The target was a bacterial phosphoribosylanthranilate isomerase, possibly a single domain of it.

Target sequence: MKVCGITNEEDIKICIQAGVDALGFVVEYPIDVPWNINRTFAKKLLYLVPPFITTVLVAGGENRNIVNLVKFLRPDCVLCFNRY

Starting minibinder sequence: SRRDLILAIVAIAREAERNPDYRSDRRRPRLFRFEVEGESFVLAIDRRNRAHVFRYAGDFAPPVAVRDGRPVPPIGYRDANGRLRRVRMLELQ

Predicted complex (target, then binder):
């Protein structure tokens, strides 16, 4: 099971202890939501995720921006919305 | 507490994954709204019966503009203190 909308280190630790299979991060998403984070901060958070937990980038908007985010963050999986 | 909240949503999602009433047999995931400690979430059950939990802020969740939901059988779960709880679930269309 996956928990999405991760914004801080403490929530990552709690989810890891709870035995989640995947963590989702909403990064530079074009719709303004409270858990939207920038790529630099997302990279810091992704560093904290153990290799046995799948990292998922939740992205949207322009395809080239999504590609740039993927190259910068190197997540295990990508979920894309609002393909244009 | 935040810890108790996260443990509850994880427990709810895990119970939903094994509950036949929540099984998806479609390509599109089944979507459910629930609340824990005054906070709202969307549970998505995909075709492989994997649970995905998203925080809910009105129109955020995967582009589904559904405001009403149908009641479905509640999910029973064990909270952070080991107590049996039930959560109401509304299926979004």
């Amino acid at each position: 099971m996956k928990v999405c909308g991760i914004t801080n280190e403490e929530d990552i630790k709690i989810c890891i202890q709870a035995g989640v299979d995947a963590l989702g991060f909403v990064v530079e998403y074009p719709i303004d939501v409270p858990w939207n984070i920038n790529r630099t901060f997302a990279k810091k958070l992704l560093y904290l995720v153990p290799p046995f937990i799948t990292t998922v980038l939740v992205a949207g908007g322009e395809n080239r921006n999504i590609v740039n985010l993927v190259k910068f963050l190197r997540p295990d999986c990508v979920l894309c919305f609002n393909r244009y | 507490s935040r810890r108790d909240l996260i443990l509850a949503i994880v427990a709810i999602a895990r119970e939903a994954e094994r509950n036949p009433d929540y099984r998806s047999d479609r390509r599109r995931p089944r979507l459910f709204r629930f609340e824990v400690e005054g906070e709202s979430f969307v549970l998505a059950i995909d075709r492989r019966n994997r649970a995905h939990v998203f925080r809910y802020a009105g129109d955020f969740a995967p582009p589904v503009a559904v405001r009403d939901g149908r009641p479905v059988p509640p999910i029973g779960y064990r909270d952070a203190n080991g107590r049996l709880r039930r959560v109401r679930m509304l299926e979004l269309q």

All structures and effects on binding described here were predicted by computation, not measured in the laboratory.

Step 1 introduced R3W/R26G/Y56S into the starting design, which served as the reference. Binder Arg3, in the first helix, lay against target Ile14; of the two loop residues, Arg26 had no steady contact and Tyr56 grazed target Trp35. In predicted binding, the variant was impaired. Trp3 reached target Gln17 as well as Ile14, while the loop contacts were unchanged. Binder Arg2 stopped resting on target Asp11, but the contacts did not clearly explain the decline.

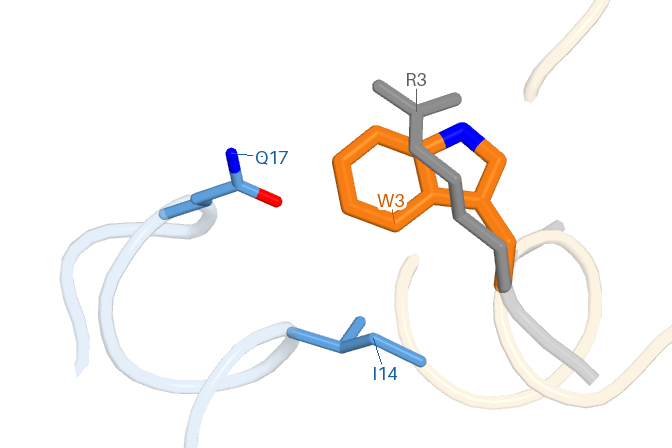
R3W beside target Ile14 and Gln17, with the old side chain in gray, the new one in orange and target residues in blue. The close-ups each come from a single predicted structure, whose polar contacts are dashed; the discussion ignores those that don't recur across predictions.

Step 2 tested I6Y/V10A/P62D/P63F. In the binder's first helix, Ile6 touched target Asp11 and Ile14, and Val10 touched target Met1, Ala18 and Val20; both loop prolines met target Phe81. The predicted consequence was much weaker binding. No reliable complex was obtained. Enlarging one hydrophobic helix residue while shrinking another may have spoiled the fit, although the loss of the prolines could equally have contributed.

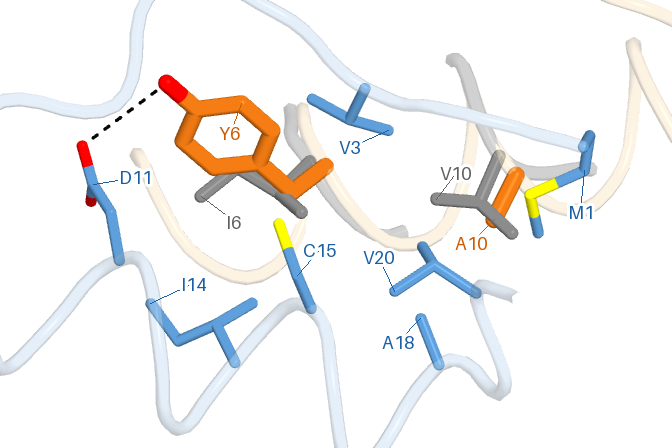
I6Y and V10A among target Met1, Asp11, Ile14, Ala18 and Val20.

Step 3 examined F60R, at a binder loop position that contacted target Val26, Tyr29, Val33 and Trp35. Relative to the reference, predicted affinity was neither appreciably raised nor lowered, and the replacement was not kept. Arg60 only brushed target Ile31. The phenylalanine's hydrophobic contacts, though extensive, therefore appeared dispensable.

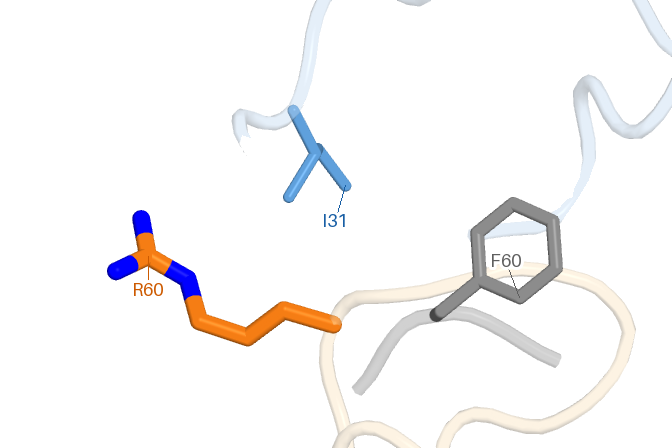
F60R near target Ile31, with the old binder superimposed on the new pose.

Step 4 combined R3L/R14P/E17R/A57I. Binder Arg3 touched target Ile14, and the loop residue Ala57 touched target Trp35. Binder Arg14 and Glu17, in the first helix, both lay against target Met1, with Arg14 hydrogen-bonded to the backbone of target Ala18 and Gly19, and Glu17 to that of Met1. With the reference as the baseline, the set sharply lowered predicted affinity. The binder could not be placed with confidence. Proline cannot donate those hydrogen bonds and tends to break helices, making R14P a plausible but unisolated cause.

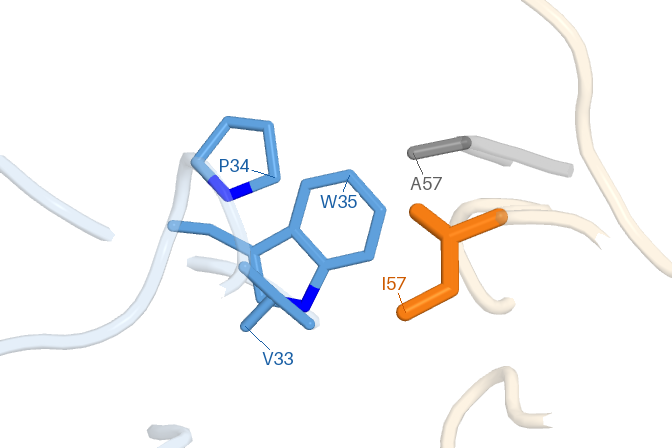
A57I beside target Val33, Pro34 and Trp35.

Step 5 made the replacement F54Y in the binder's third strand, where Phe54 rested against target Cys4. Predicted binding of this variant was essentially unchanged, and the reference stood. Tyr54 kept the Cys4 contact and both touched and hydrogen-bonded to target Lys2, while binder Glu17 lost its close contact with target Met1. The added hydroxyl thus seemed to be accommodated without net benefit.

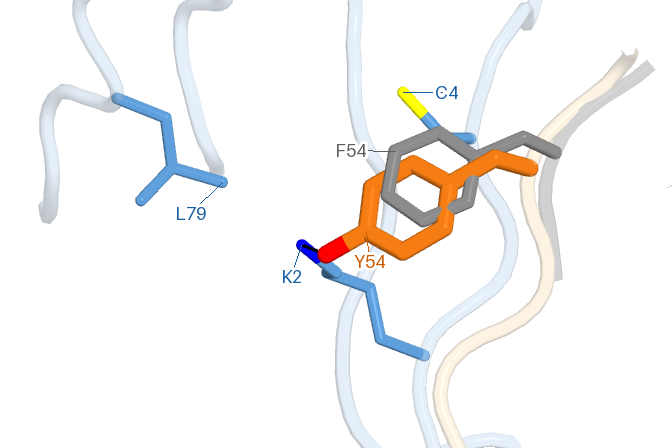
F54Y with target Lys2, Cys4 and Leu79.

Step 6 altered the first helix with R2Q/L7M/R14A/E17L. Binder Arg2 formed a salt bridge with target Asp11, Leu7 lightly touched target Ala18, and Arg14 and Glu17 hydrogen-bonded to the target backbone. The computed result was far poorer binding, with no dependable binding geometry. Stripping charge and hydrogen-bonding groups from both ends of the helix may have left it poorly anchored.

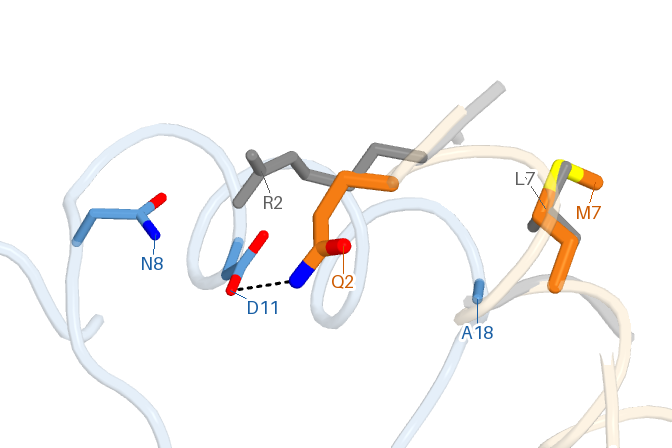
R2Q and L7M near target Asn8, Asp11 and Ala18.

Step 7 introduced R3L/E17L/V53L/F54L. Binder Arg3 and Glu17 met target Ile14 and Met1, respectively; in the third strand, Val53 paired through its backbone with target Lys2 and Cys4, and Phe54 touched Cys4. Against the reference, modelled affinity was greatly lowered. Leu3 and Leu54 retained the old contacts, and Leu53 kept the pairing while also reaching target Val3. Leu17, however, had no steady partner, and binder Arg2 no longer rested on target Asp11. Loss of the Glu17 hydrogen bond was one possible contributor.

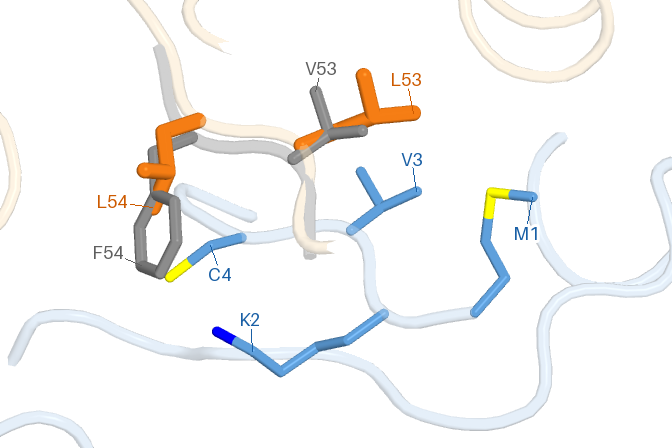
V53L and F54L alongside target Met1, Lys2, Val3 and Cys4.

Step 8 tested R2L/L7I/A57L/F60L. Binder Arg2 was paired with target Asp11 and Leu7 grazed target Ala18, while Ala57 and Phe60 lay against the target loop around Trp35. Compared with the reference, these replacements lowered predicted affinity severely. The position of the binder became uncertain. Because Phe60 had been dispensable in step 3, the lost charge at position 2 or the added bulk at 57 seemed likelier causes, though neither was tested alone.

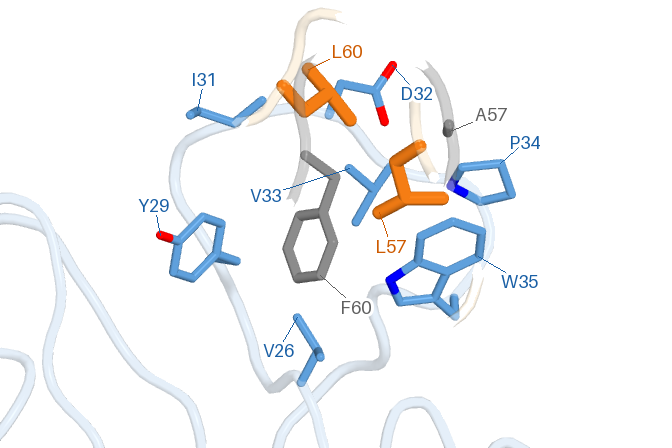
F60L and A57L near target Val26, Tyr29, Val33 and Trp35, with the variant superimposed on the earlier design's pose.

Step 9 combined V10H/R27D/F60R. Binder Val10 sat among target Met1, Ala18 and Val20, the loop residue Arg27 had no lasting contact, and Phe60 touched the target loop around Trp35. The variant was heavily impaired in predicted binding and gave no trustworthy pose. As F60R alone had been neutral, suspicion fell on the larger, polar histidine in a hydrophobic site, although R27D could not be excluded.

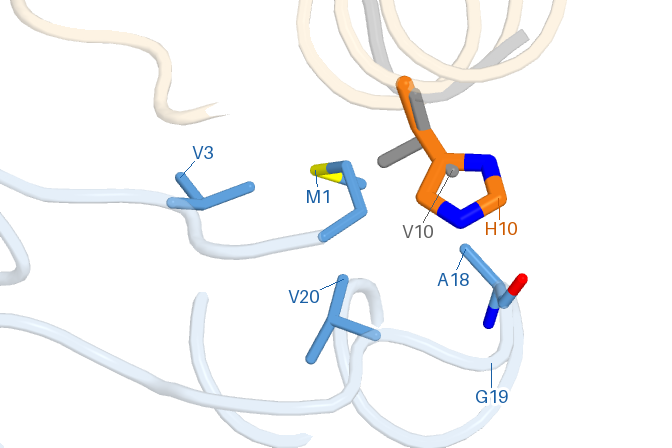
V10H among target Met1, Val3, Ala18, Gly19 and Val20.

Step 10 examined R2Q/R3P/R14K/A57Q. Binder Arg2, Arg3 and Ala57 touched target Asp11, Ile14 and Trp35, respectively, and Arg14 bonded to the backbone of target Ala18 and Gly19. Binding was predicted to worsen. Gln2 had no steady contact, and Pro3 met target Glu10 instead of Ile14. Lys14 touched target Met1 and Ala18 but hydrogen-bonded only to Ala18, and Gln57 added target Pro34. The lost salt bridge and reduced hydrogen bonding may have outweighed the new contacts.

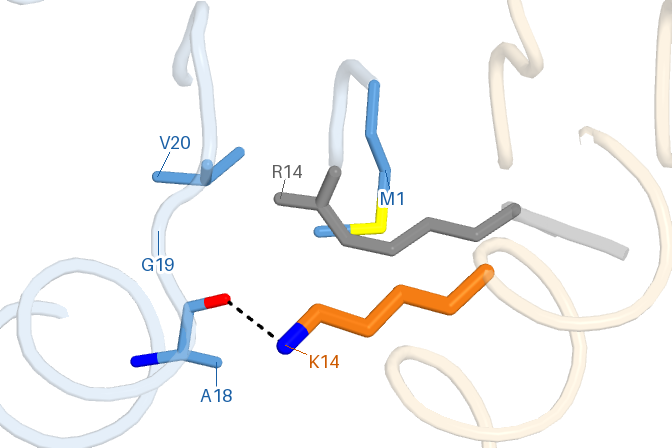
R14K beside target Met1, Ala18, Gly19 and Val20.

Step 11 introduced R3L/I6M/R55Q. Binder Arg3 and Ile6 both touched target Ile14, Ile6 also met target Asp11, and Arg55, in the third strand, lay against target Trp35. Relative to the reference, expected affinity was much lower. Leu3 and Met6 stayed on Ile14, but Met6 lost Asp11 and Gln55 only skimmed Trp35. Looser packing at positions 6 and 55 may have been responsible, despite new contacts of binder Arg2 with target Ile14 and binder Ala57 with target Pro34.

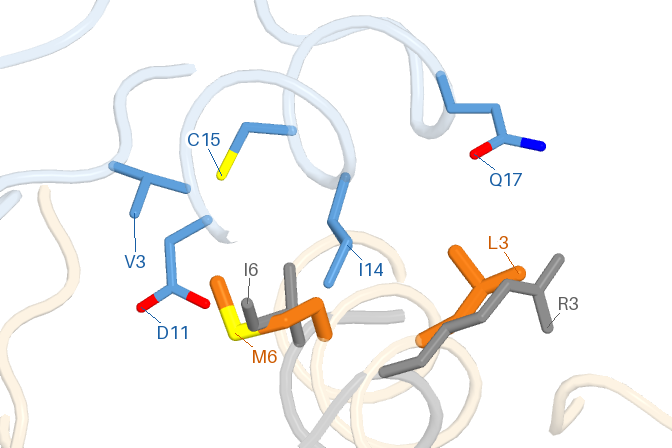
I6M and R3L near target Asp11, Ile14, Cys15 and Gln17.

Step 12 made the replacement R55P, at the binder strand position facing target Trp35. With the reference as the baseline, it raised predicted affinity, and the variant became the new reference. Pro55 nestled against target Gly5 as well as Trp35. Its compact ring probably suited the space beside the glycine and the indole, and may also have stiffened the backbone just beyond the paired segment.

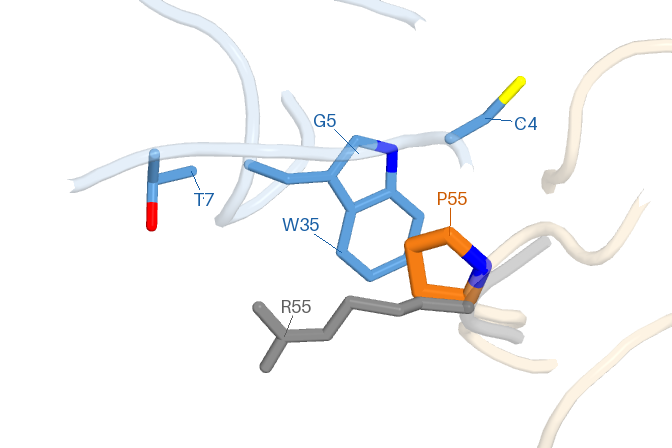
R55P with target Cys4, Gly5, Thr7 and Trp35.

Step 13 tested R2K, where binder Arg2 touched target Asp11 and formed a salt bridge with it. In modelled binding, the variant was about equal to the reference and was not carried forward. Binder Lys2 preserved both interactions, and binder Phe54 gained a contact with target Leu79. Either positive side chain apparently sufficed opposite the aspartate.

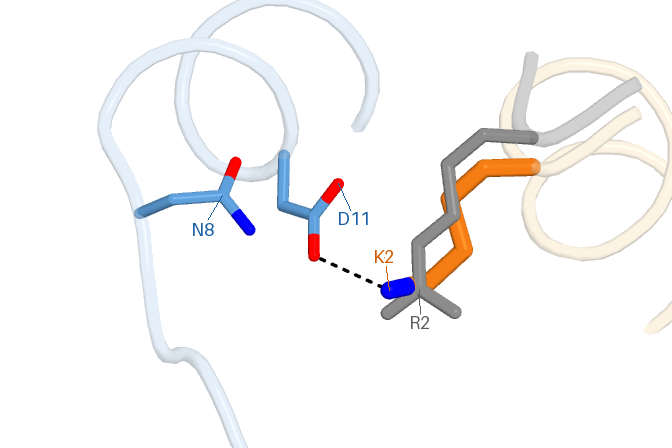
R2K near target Asn8 and Asp11.

Step 14 combined E17L/A51Y/P55V. Binder Glu17 hydrogen-bonded to the backbone of target Met1, Ala51 in the third strand paired with target Lys2, and Pro55 touched target Gly5 and Trp35. The predicted effect was a large loss of binding. The binder shifted, leaving Leu17 without a steady contact and Val55 only brushing target Cys4 and Trp35, and binder Val10 lost target Val20. Tyr51 kept the backbone pairing and touched Met1. Its bulk, or the loss of the proline or glutamate, could have caused the displacement.

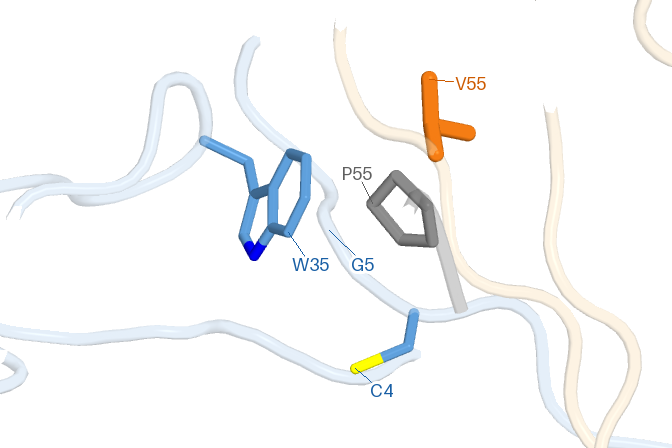
P55V beside target Cys4, Gly5 and Trp35.

Step 15 examined R2E/E17H/F60Y/A65R. Binder Arg2 and Glu17 engaged target Asp11 and Met1, Phe60 touched target Tyr29, Val33 and Trp35, and the loop residue Ala65 had no steady partner. Measured against the reference in the model, affinity was greatly lowered. Glu2 placed a negative charge next to Asp11, His17 and Arg65 made no stable contacts, and Tyr60 met target Ile31 and Val33. Binder Val10 again lost target Val20. Charge repulsion and the missing Met1 hydrogen bond were plausible contributors.

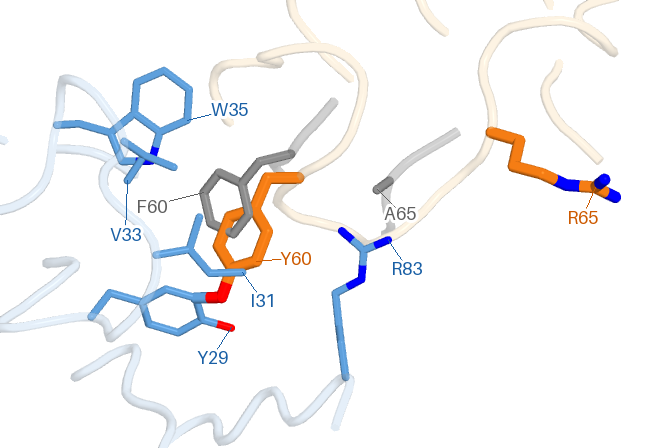
F60Y and A65R with target Tyr29, Ile31, Val33, Trp35 and Arg83.

Step 16 introduced R3W/F54Y/F60R. Binder Arg3 touched target Ile14, Phe54 touched target Cys4, and Phe60 touched target Tyr29, Val33 and Trp35. Together, the replacements raised predicted affinity above the baseline, and all were carried into a new reference. Trp3 spanned Ile14 and target Gln17, Tyr54 added a hydrogen bond to target Lys2, and Arg60 grazed target Ile31. Along the helix, binder Ile6 gained target Cys15, Leu7 moved from Ile14 to target Ala18, and Arg14 formed a salt bridge with target Asp21, while Arg2 and Val10 lost close contact with target Asp11 and Val20. F54Y and F60R had each been neutral earlier, and R3W had belonged to a poorer variant, so the gain may have depended on their combination or on Pro55.

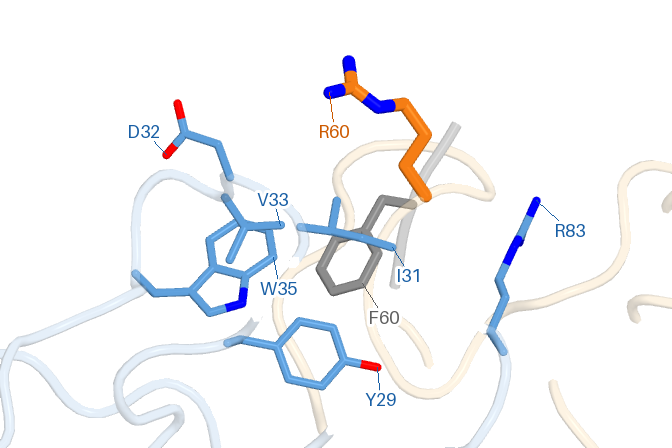
F60R among target Tyr29, Ile31, Val33 and Trp35.

Step 17 tested V10H alone, where binder Val10 lay against target Met1 and Ala18. Predicted binding was severely impaired. His10 kept both contacts, reached target Val20 and hydrogen-bonded to the Ala18 backbone, so lost contacts did not explain the result. Crowding, or the cost of burying a polar ring among hydrophobic residues, was a likely reason and was consistent with step 9.

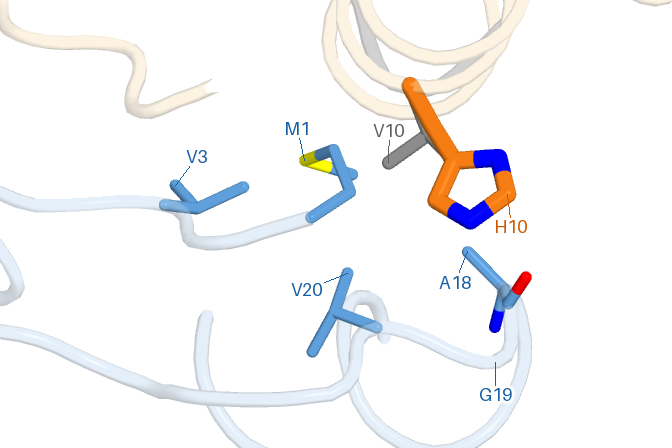
V10H beside target Met1, Ala18, Gly19 and Val20.

Step 18 combined A13G/Y56S/A61S/G76A. Binder Ala13, in the first helix, grazed target Met1; in the loop, Tyr56 brushed target Trp35 and Ala61 rested against it; Gly76, in the fifth strand, had no steady contact. Binding was predicted to improve, and the variant became the reference. Contacts at the replaced positions were unchanged, but binder Ile9 gained target Val3, Val53 gained Met1, and Glu17 regained its hydrogen bond to the Met1 backbone. The benefit may have come from a subtle reseating of the binder and could not be assigned to any one replacement.

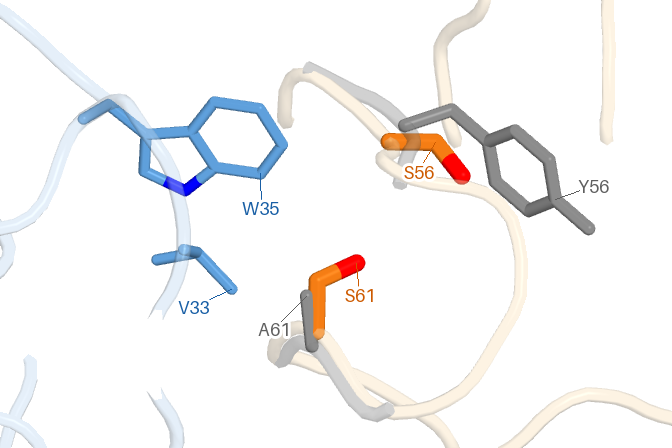
A61S and Y56S near target Val33 and Trp35.

The step 18 design was the best overall. It carried R3W/A13G/F54Y/R55P/Y56S/F60R/A61S/G76A, had a confidently modelled interface, and was predicted to bind far better than the starting design.

Final minibinder sequence: SRWDLILAIVAIGREAERNPDYRSDRRRPRLFRFEVEGESFVLAIDRRNRAHVYPSAGDRSPPVAVRDGRPVPPIAYRDANGRLRRVRMLELQ

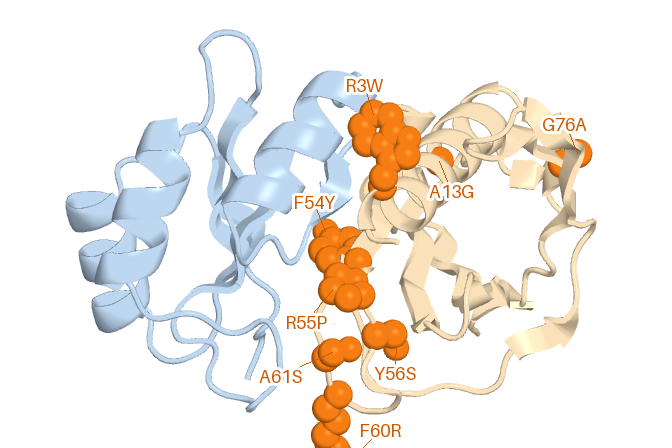
The whole final complex, with the target in pale blue, the binder in pale orange and side chains that differ from the start as orange spheres.

Overall, the predictions favored a binder helix with a hydrophobic middle and charged ends. Binder Ile6 covered target Ile14 and Cys15, and a compact nonpolar residue at position 10 fitted among target Met1, Ala18 and Val20. At one end, arginine or lysine at position 2 paired with target Asp11, and Trp3 lay over target Ile14 and Gln17. At the other, Arg14 engaged target Asp21 and the Gly19 backbone, and Glu17 bonded to the Met1 backbone.

Beside the helix, the predictions favored backbone pairing of binder positions 51 and 53 with target Lys2 and Cys4, an aromatic ring at 54, and proline at 55 against target Gly5 and Trp35, the only replacement that improved predicted binding alone. In the following loop, small residues at 57 and 61 met Trp35 and prolines at 62 and 63 met target Phe81, whereas position 60 did not need to be aromatic.

The clearest thing to avoid was histidine at binder position 10. Removing or reversing the positive charge at position 2, replacing Ile6, Arg14 or Glu17, and enlarging Ala57 also accompanied poorer predicted binding, though only in combination with other replacements. Added contacts did not by themselves ensure a better prediction.